# Fitting a Helical Minibinder to a Clostridium DUF3343 Protein

One threonine stands out on the target, a DUF3343 domain-containing protein from Clostridium: it sits in a helix and offers both its hydroxyl and its backbone for hydrogen bonding. Facing it is a minibinder of 70 residues. Every structure here is a computed prediction, and every outcome is calculated from the modelled interface, not measured.

Target sequence: MNRYCLVVFKNTIGAIKGEQKLKEDNLDIEVMPTPSVITGSCGICIRFNENILINVKESIENNQLEINGLYIKNEEGFSRL

Starting binder: SDKEVAREIKSLILEIIDKIDKLMLAMREAVEANGGTPEAQKLLSKSKEILSNIQFGLVQIIRKLNKIIN

Modelled complex:
């Protein structure tokens, strides 16, 4: 079973823009509250399955989205990518 | 019109969201400036959780407003 990833943003306006652009690229993503263990980011983030990580990275680059980081959820918690 | 009212409400919600972002940053800076005691860090973490859930709710409201606007 595939793990899931989070992309986190500096501020919430950036996260809202990120959701819009990723959805326009037909990527299967979900907005959720940012886990409190992830510091330095705004209160909402975007979750997606690891199997589309490459596509999400390409969309971020192509749309020039400013992000604070990418994380992957494993059994021990979140690891920064 | 309903669309114009929805646009005005959306603008106000975006302002609230931005203020929450700024509040979360200010709280983090205040805790760090005061030595970051365990009690302060716990309060910061609990406050961030509450504020994140509020922002999530506000984003859901924006989604409903977009349906009216579009």
């Amino acid at each position: 079973m595939n793990r899931y990833c989070l992309v986190v943003f500096k501020n919430t306006i950036g996260a809202i823009k990120g959701e819009q652009k990723l959805k326009e690229d037909n990527l299967d993503i979900e907005v959720m509250p940012t886990p409190s263990v992830i510091t330095g980011s705004c209160g909402i983030c975007i979750r997606f399955n690891e199997n589309i990580l490459i596509n999400v990275k390409e969309s971020i680059e192509n749309n020039q989205l400013e992000i604070n980081g990418l994380y992957i959820k494993n059994e021990e918690g979140f690891s920064r990518l | 019109s309903d669309k114009e009212v929805a646009r005005e409400i959306k603008s106000l919600i975006l302002e609230i969201i931005d203020k929450i972002d700024k509040l979360m940053l200010a709280m983090r800076e205040a805790v760090e400036a005061n030595g970051g005691t365990p009690e302060a860090q716990k309060l910061l973490s609990k406050s961030k959780e509450i504020l994140s859930n509020i922002q999530f709710g506000l984003v859901q409201i924006i989604r409903k407003l977009n349906k009216i606007i579009n």

That threonine is T12, and binder helices 1 and 2 both reach it. Each variant is compared with the baseline, the best design so far, which at first is the starting binder.

## D21N

Problem: Binder D21, in helix 1, rests against target N11 and T12 and hydrogen-bonds to the backbone and side chain of T12. Can a neutral amide do the same job?

Solution: The variant ranks far lower, and the binder cannot be placed reliably. Asparagine is nearly the same size, so the carboxylate itself probably matters.

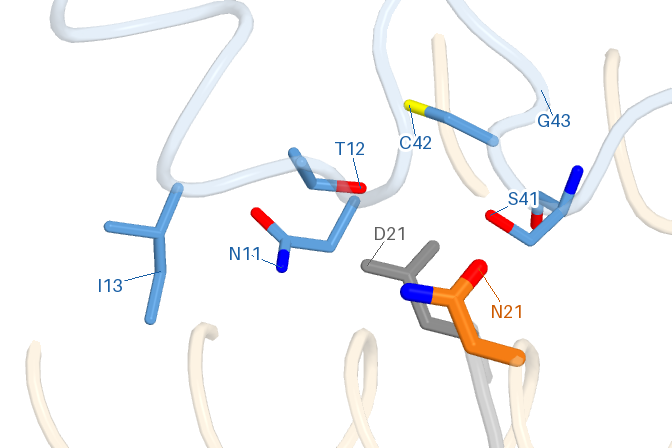
D21N beside target N11, T12 and G43, with the old side chain gray, the new one orange and target residues blue. Dashes in these pictures mark polar contacts in a single prediction; the text counts only contacts that most of the models share.

## Q55W

Problem: From helix 2, binder Q55 hydrogen-bonds to target T12 and the backbone of loop residue G43. What happens with tryptophan here?

Solution: It ranks far lower, with no dependable binding geometry. The bulky indole may not fit between the target's helix and loop.

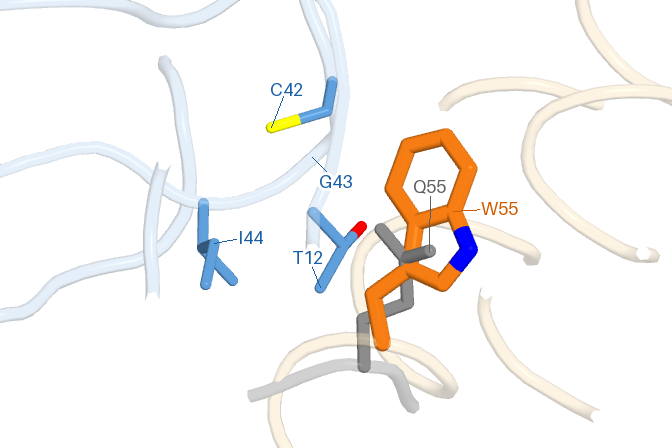
Q55W with target T12, G43 and I44.

## L14M

Problem: Binder L14, in helix 1, only grazes target I13 and I16. How does the longer methionine compare?

Solution: The ranking is about the same, and leucine stays. Methionine packs against both isoleucines, but binder D21 loses its contact with target N11, perhaps offsetting the gain.

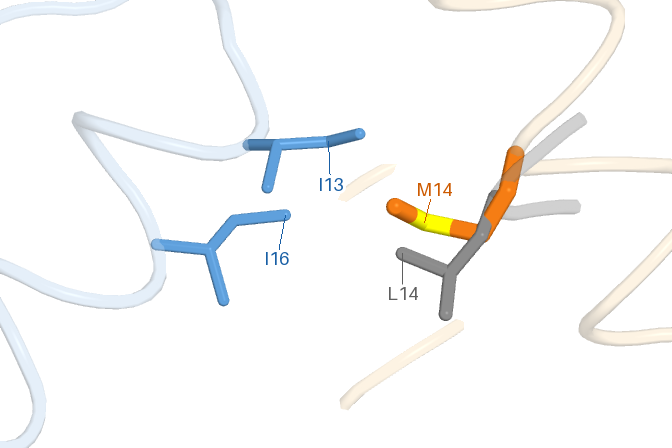
L14M facing target I13 and I16.

## Q55N

Problem: Suppose binder Q55, which links target T12 and G43, keeps its amide on a shorter side chain. What follows?

Solution: The variant ranks roughly level and is not adopted. N55 still hydrogen-bonds to T12, and both it and binder F56 gain packing against target I44, while binder S52 loses its hydrogen bond to G43. These changes plausibly balance.

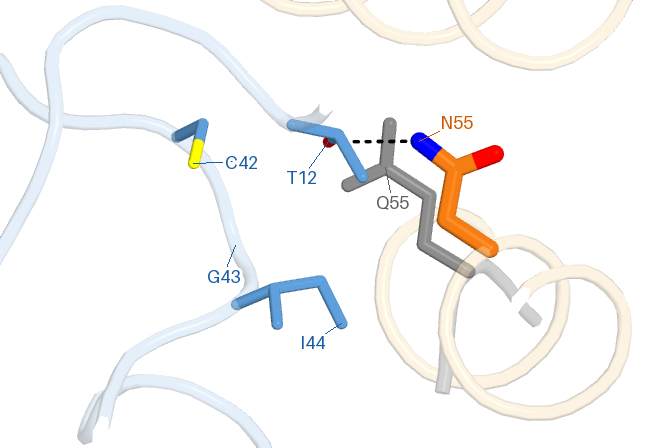
Q55N near target T12, G43 and I44.

## M24L, S45N and S52T

Problem: Binder M24, in helix 1, lies against target G43. In helix 2, S45 brushes target S36, while S52 touches G43 and hydrogen-bonds to its backbone. How do leucine, asparagine and threonine fare in their respective places?

Solution: Together they rank lower, leaving the binder's position uncertain. Branched side chains might crowd G43, but no single substitution can be blamed.

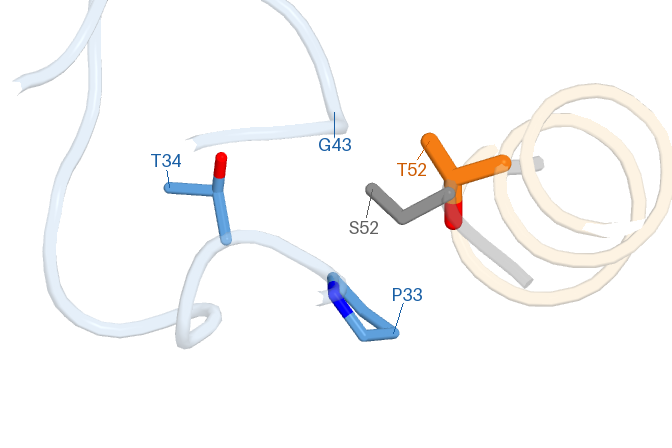
S52T with target P33, T34 and G43.

## L14F, D21Q and R63Q

Problem: Binder L14 skims target I13 and I16, and D21 bonds to target T12. Binder R63, in helix 2, forms a salt bridge with target E19 near K23. What do phenylalanine at 14 and glutamines at 21 and 63 bring?

Solution: The combination ranks far lower and yields no trustworthy complex. Given D21N, losing the carboxylate is a reasonable suspect, though the other substitutions may contribute.

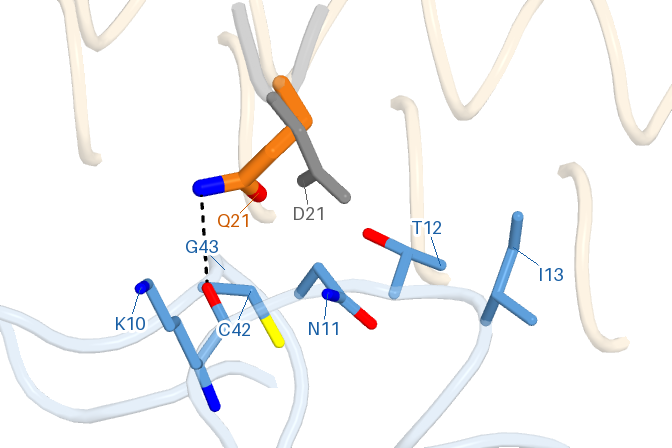
D21Q near target N11, T12 and I13.

## D21T

Problem: Threonine offers a hydroxyl on a branched side chain. Can it replace binder D21 in hydrogen bonding to target T12?

Solution: This variant ranks far lower, and its placement is unresolved. A neutral hydroxyl probably cannot engage the backbone and side chain of T12 as a carboxylate does.

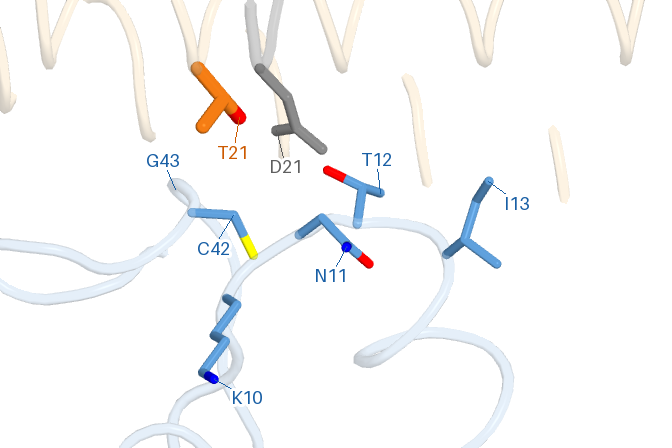
D21T beside target N11, T12 and C42.

## D21L

Problem: Binder D21 also packs against target N11 and T12. What if leucine, similar in shape but nonpolar, takes over?

Solution: Leucine ranks far lower, with no clear docking arrangement. It likely covers the polar groups of T12 without giving them a partner.

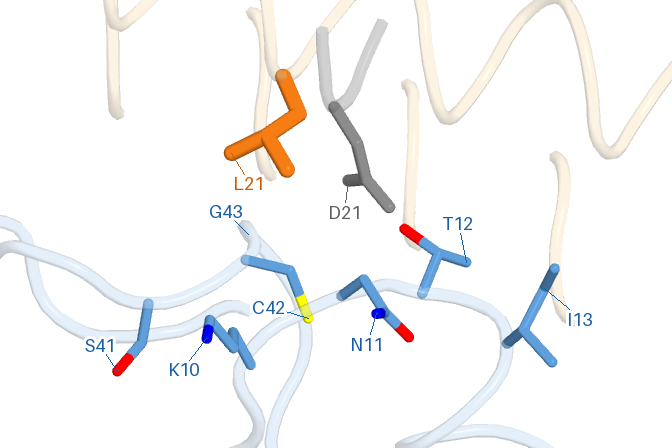
D21L with target N11, T12 and G43.

## D21R

Problem: What if binder D21, the short acidic partner of target T12, becomes a long, positive arginine?

Solution: The result ranks far lower, without a reliable fit to inspect. Arginine's side chain donates hydrogen bonds, whereas the backbone at T12 presumably needs an acceptor.

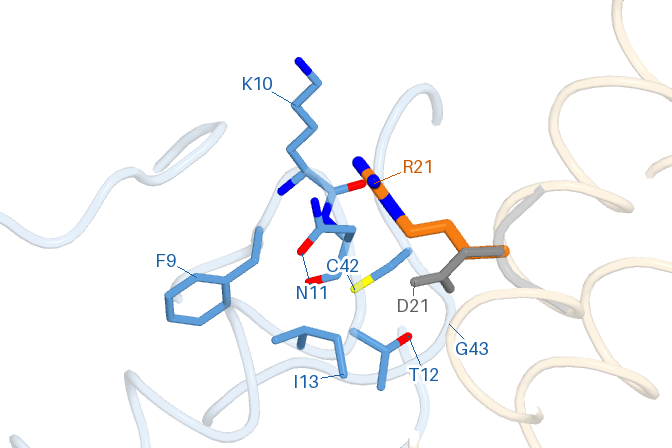
D21R laid onto the baseline's pose, near target K10, N11 and T12.

## Q55H

Problem: Histidine, like glutamine, can donate and accept hydrogen bonds. Can it stand in for binder Q55 between target T12 and G43?

Solution: Histidine ranks far lower, and no convincing complex emerges. With asparagine tolerated and both ring side chains disfavored, this spot seems to prefer a slim amide.

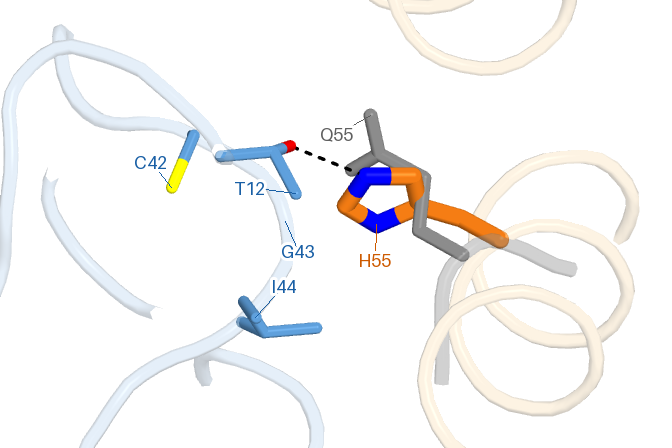
Q55H beside target T12, G43 and I44.

## V59I

Problem: Binder V59, in helix 2, sits against target I16 and I44. What does the extra carbon of isoleucine do?

Solution: The variant ranks higher and becomes the baseline. I59 keeps the same partners, while binder Q55 trades its hydrogen bond to target G43 for packing against I44. Isoleucine probably fills this hydrophobic patch more fully.

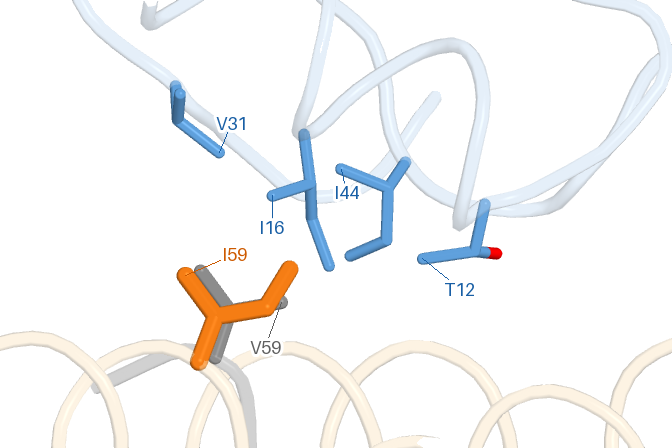
V59I among target I16, V31 and I44.

## F56V

Problem: Binder F56, in helix 2, covers the target strand at V31, M32 and P33. How does the much smaller valine compare?

Solution: The ranking hardly moves, so phenylalanine remains. V56 reaches only P33, while binder I17 gains contact with target I16. An aromatic ring appears dispensable here.

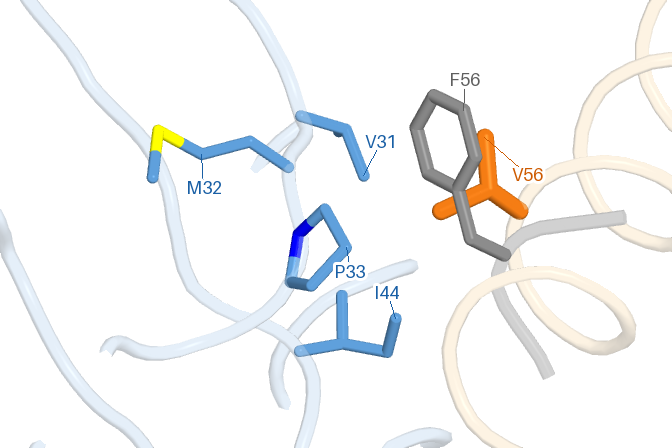
F56V opposite target V31, M32 and P33.

## R63H

Problem: Binder R63 pairs with negative E19 on the target and lies close to positive K23. What is the net effect of histidine?

Solution: It ranks far higher, and R63H joins V59I in the baseline. H63 hydrogen-bonds to E19 and packs against it. Being shorter and mostly neutral, histidine likely escapes repulsion from K23 while keeping E19 as a partner.

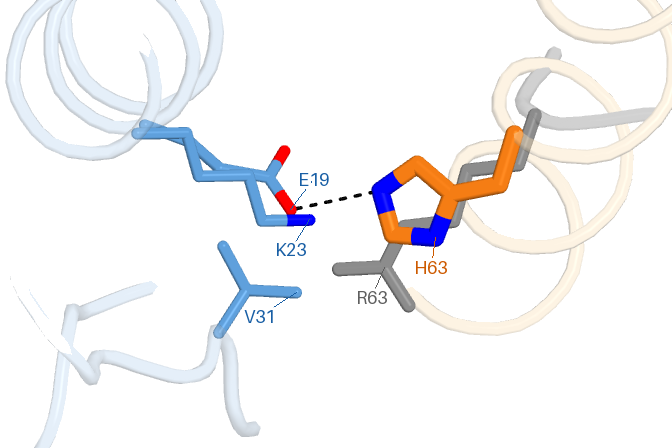
R63H with target E19, K23 and V31.

## L14M, D21E and I62L

Problem: Binder L14 now packs against target I13, D21 still bonds to target T12, and I62 in helix 2 just reaches target I16. What comes of methionine, glutamate and leucine, respectively?

Solution: The variant ranks far lower and is set aside. M14 shifts to I16, L62 remains peripheral, and E21 keeps the hydrogen bonds to T12 while packing against target N11 instead. These contacts do not explain so large a drop. Glutamate's extra length may strain the fit, but its effect is not isolated.

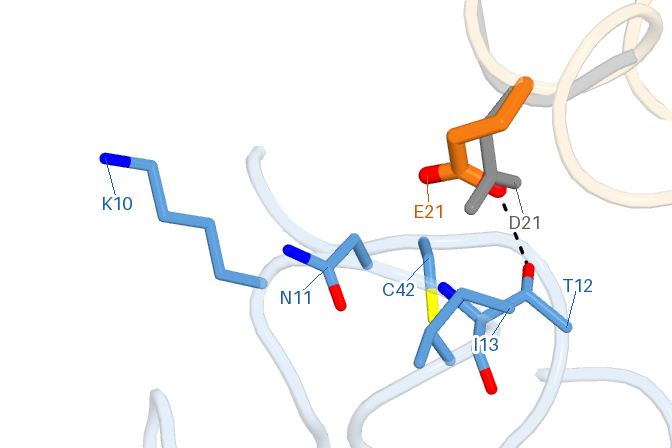
D21E beside target N11, T12 and I13.

## M24A, F56L and G57D

Problem: Binder M24 now only brushes target G43, F56 spans target V31, M32 and P33, and G57 in helix 2 has no lasting target contact. What happens with alanine, leucine and aspartate in these places?

Solution: This set ranks higher, and all three substitutions enter the baseline. L56 keeps the strand contacts and adds target I44, while A24 and D57 make no consistent contact. Binder S52 stops packing against G43, and I59 against I44. Leucine may suit the strand better, or replacing glycine may steady the helix, but the credit cannot be divided.

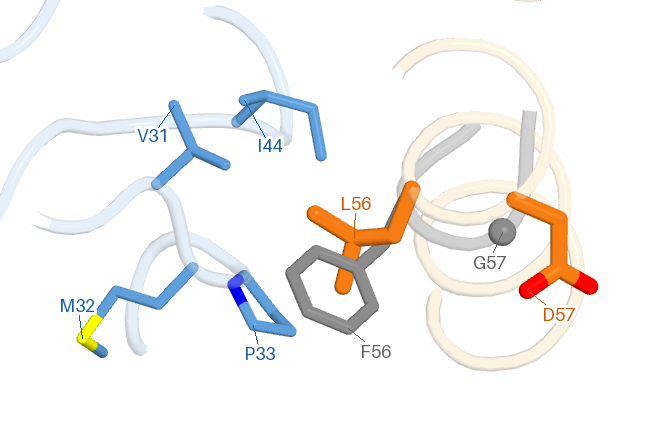
F56L and G57D with target V31, M32, P33 and I44.

## N53D, L56Y and I59A

Problem: In binder helix 2, N53 lightly touches target P33, L56 meets target V31, M32, P33 and I44, and I59 rests on target I16. How do aspartate, tyrosine and alanine fare in their stead?

Solution: They rank far lower, with no credible placement, and the baseline stands. Alanine may leave a gap over I16, or tyrosine may push a hydroxyl onto a nonpolar surface, though neither is separated from the added charge at 53.

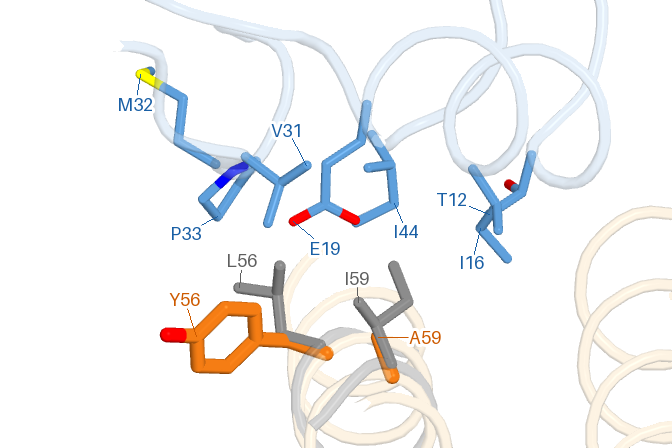
L56Y and I59A laid onto the baseline's pose, near target I16, V31, P33 and I44.

## What this target wants

The best design carries M24A, F56L, G57D, V59I and R63H. It ranks far higher than the starting binder, and its interface is predicted with confidence.

Final binder: SDKEVAREIKSLILEIIDKIDKLALAMREAVEANGGTPEAQKLLSKSKEILSNIQLDLIQIIHKLNKIIN

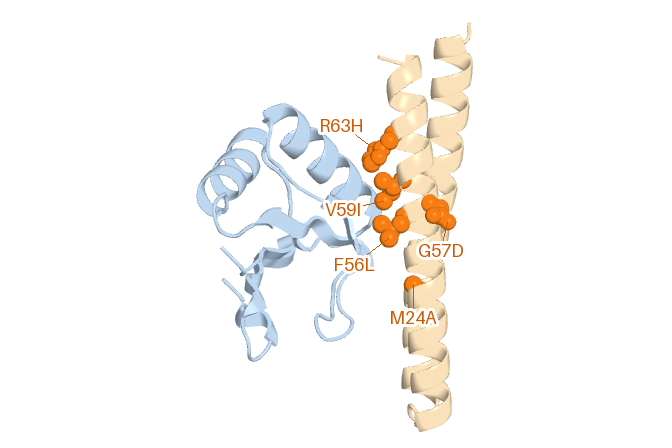
The final complex, with the target pale blue, the binder pale orange and side chains that differ from the start as orange spheres.

The predictions favor a precise polar anchor around target T12. Binder position 21 calls for aspartate, since every variant replacing it ranks far lower. Position 55 takes glutamine or asparagine, and serine at 52 supplies a hydrogen bond to the backbone of target G43.

Around that anchor, they favor aliphatic packing: binder L14 on target I13, I17 on T12 and I16, I59 on I16, and L56 across V31, M32, P33 and I44. At binder position 63, histidine is preferred to arginine as the partner of target E19.

The modelled results argue against ring side chains at 55, any departure from aspartate at 21, and probably a positive charge beside target K23.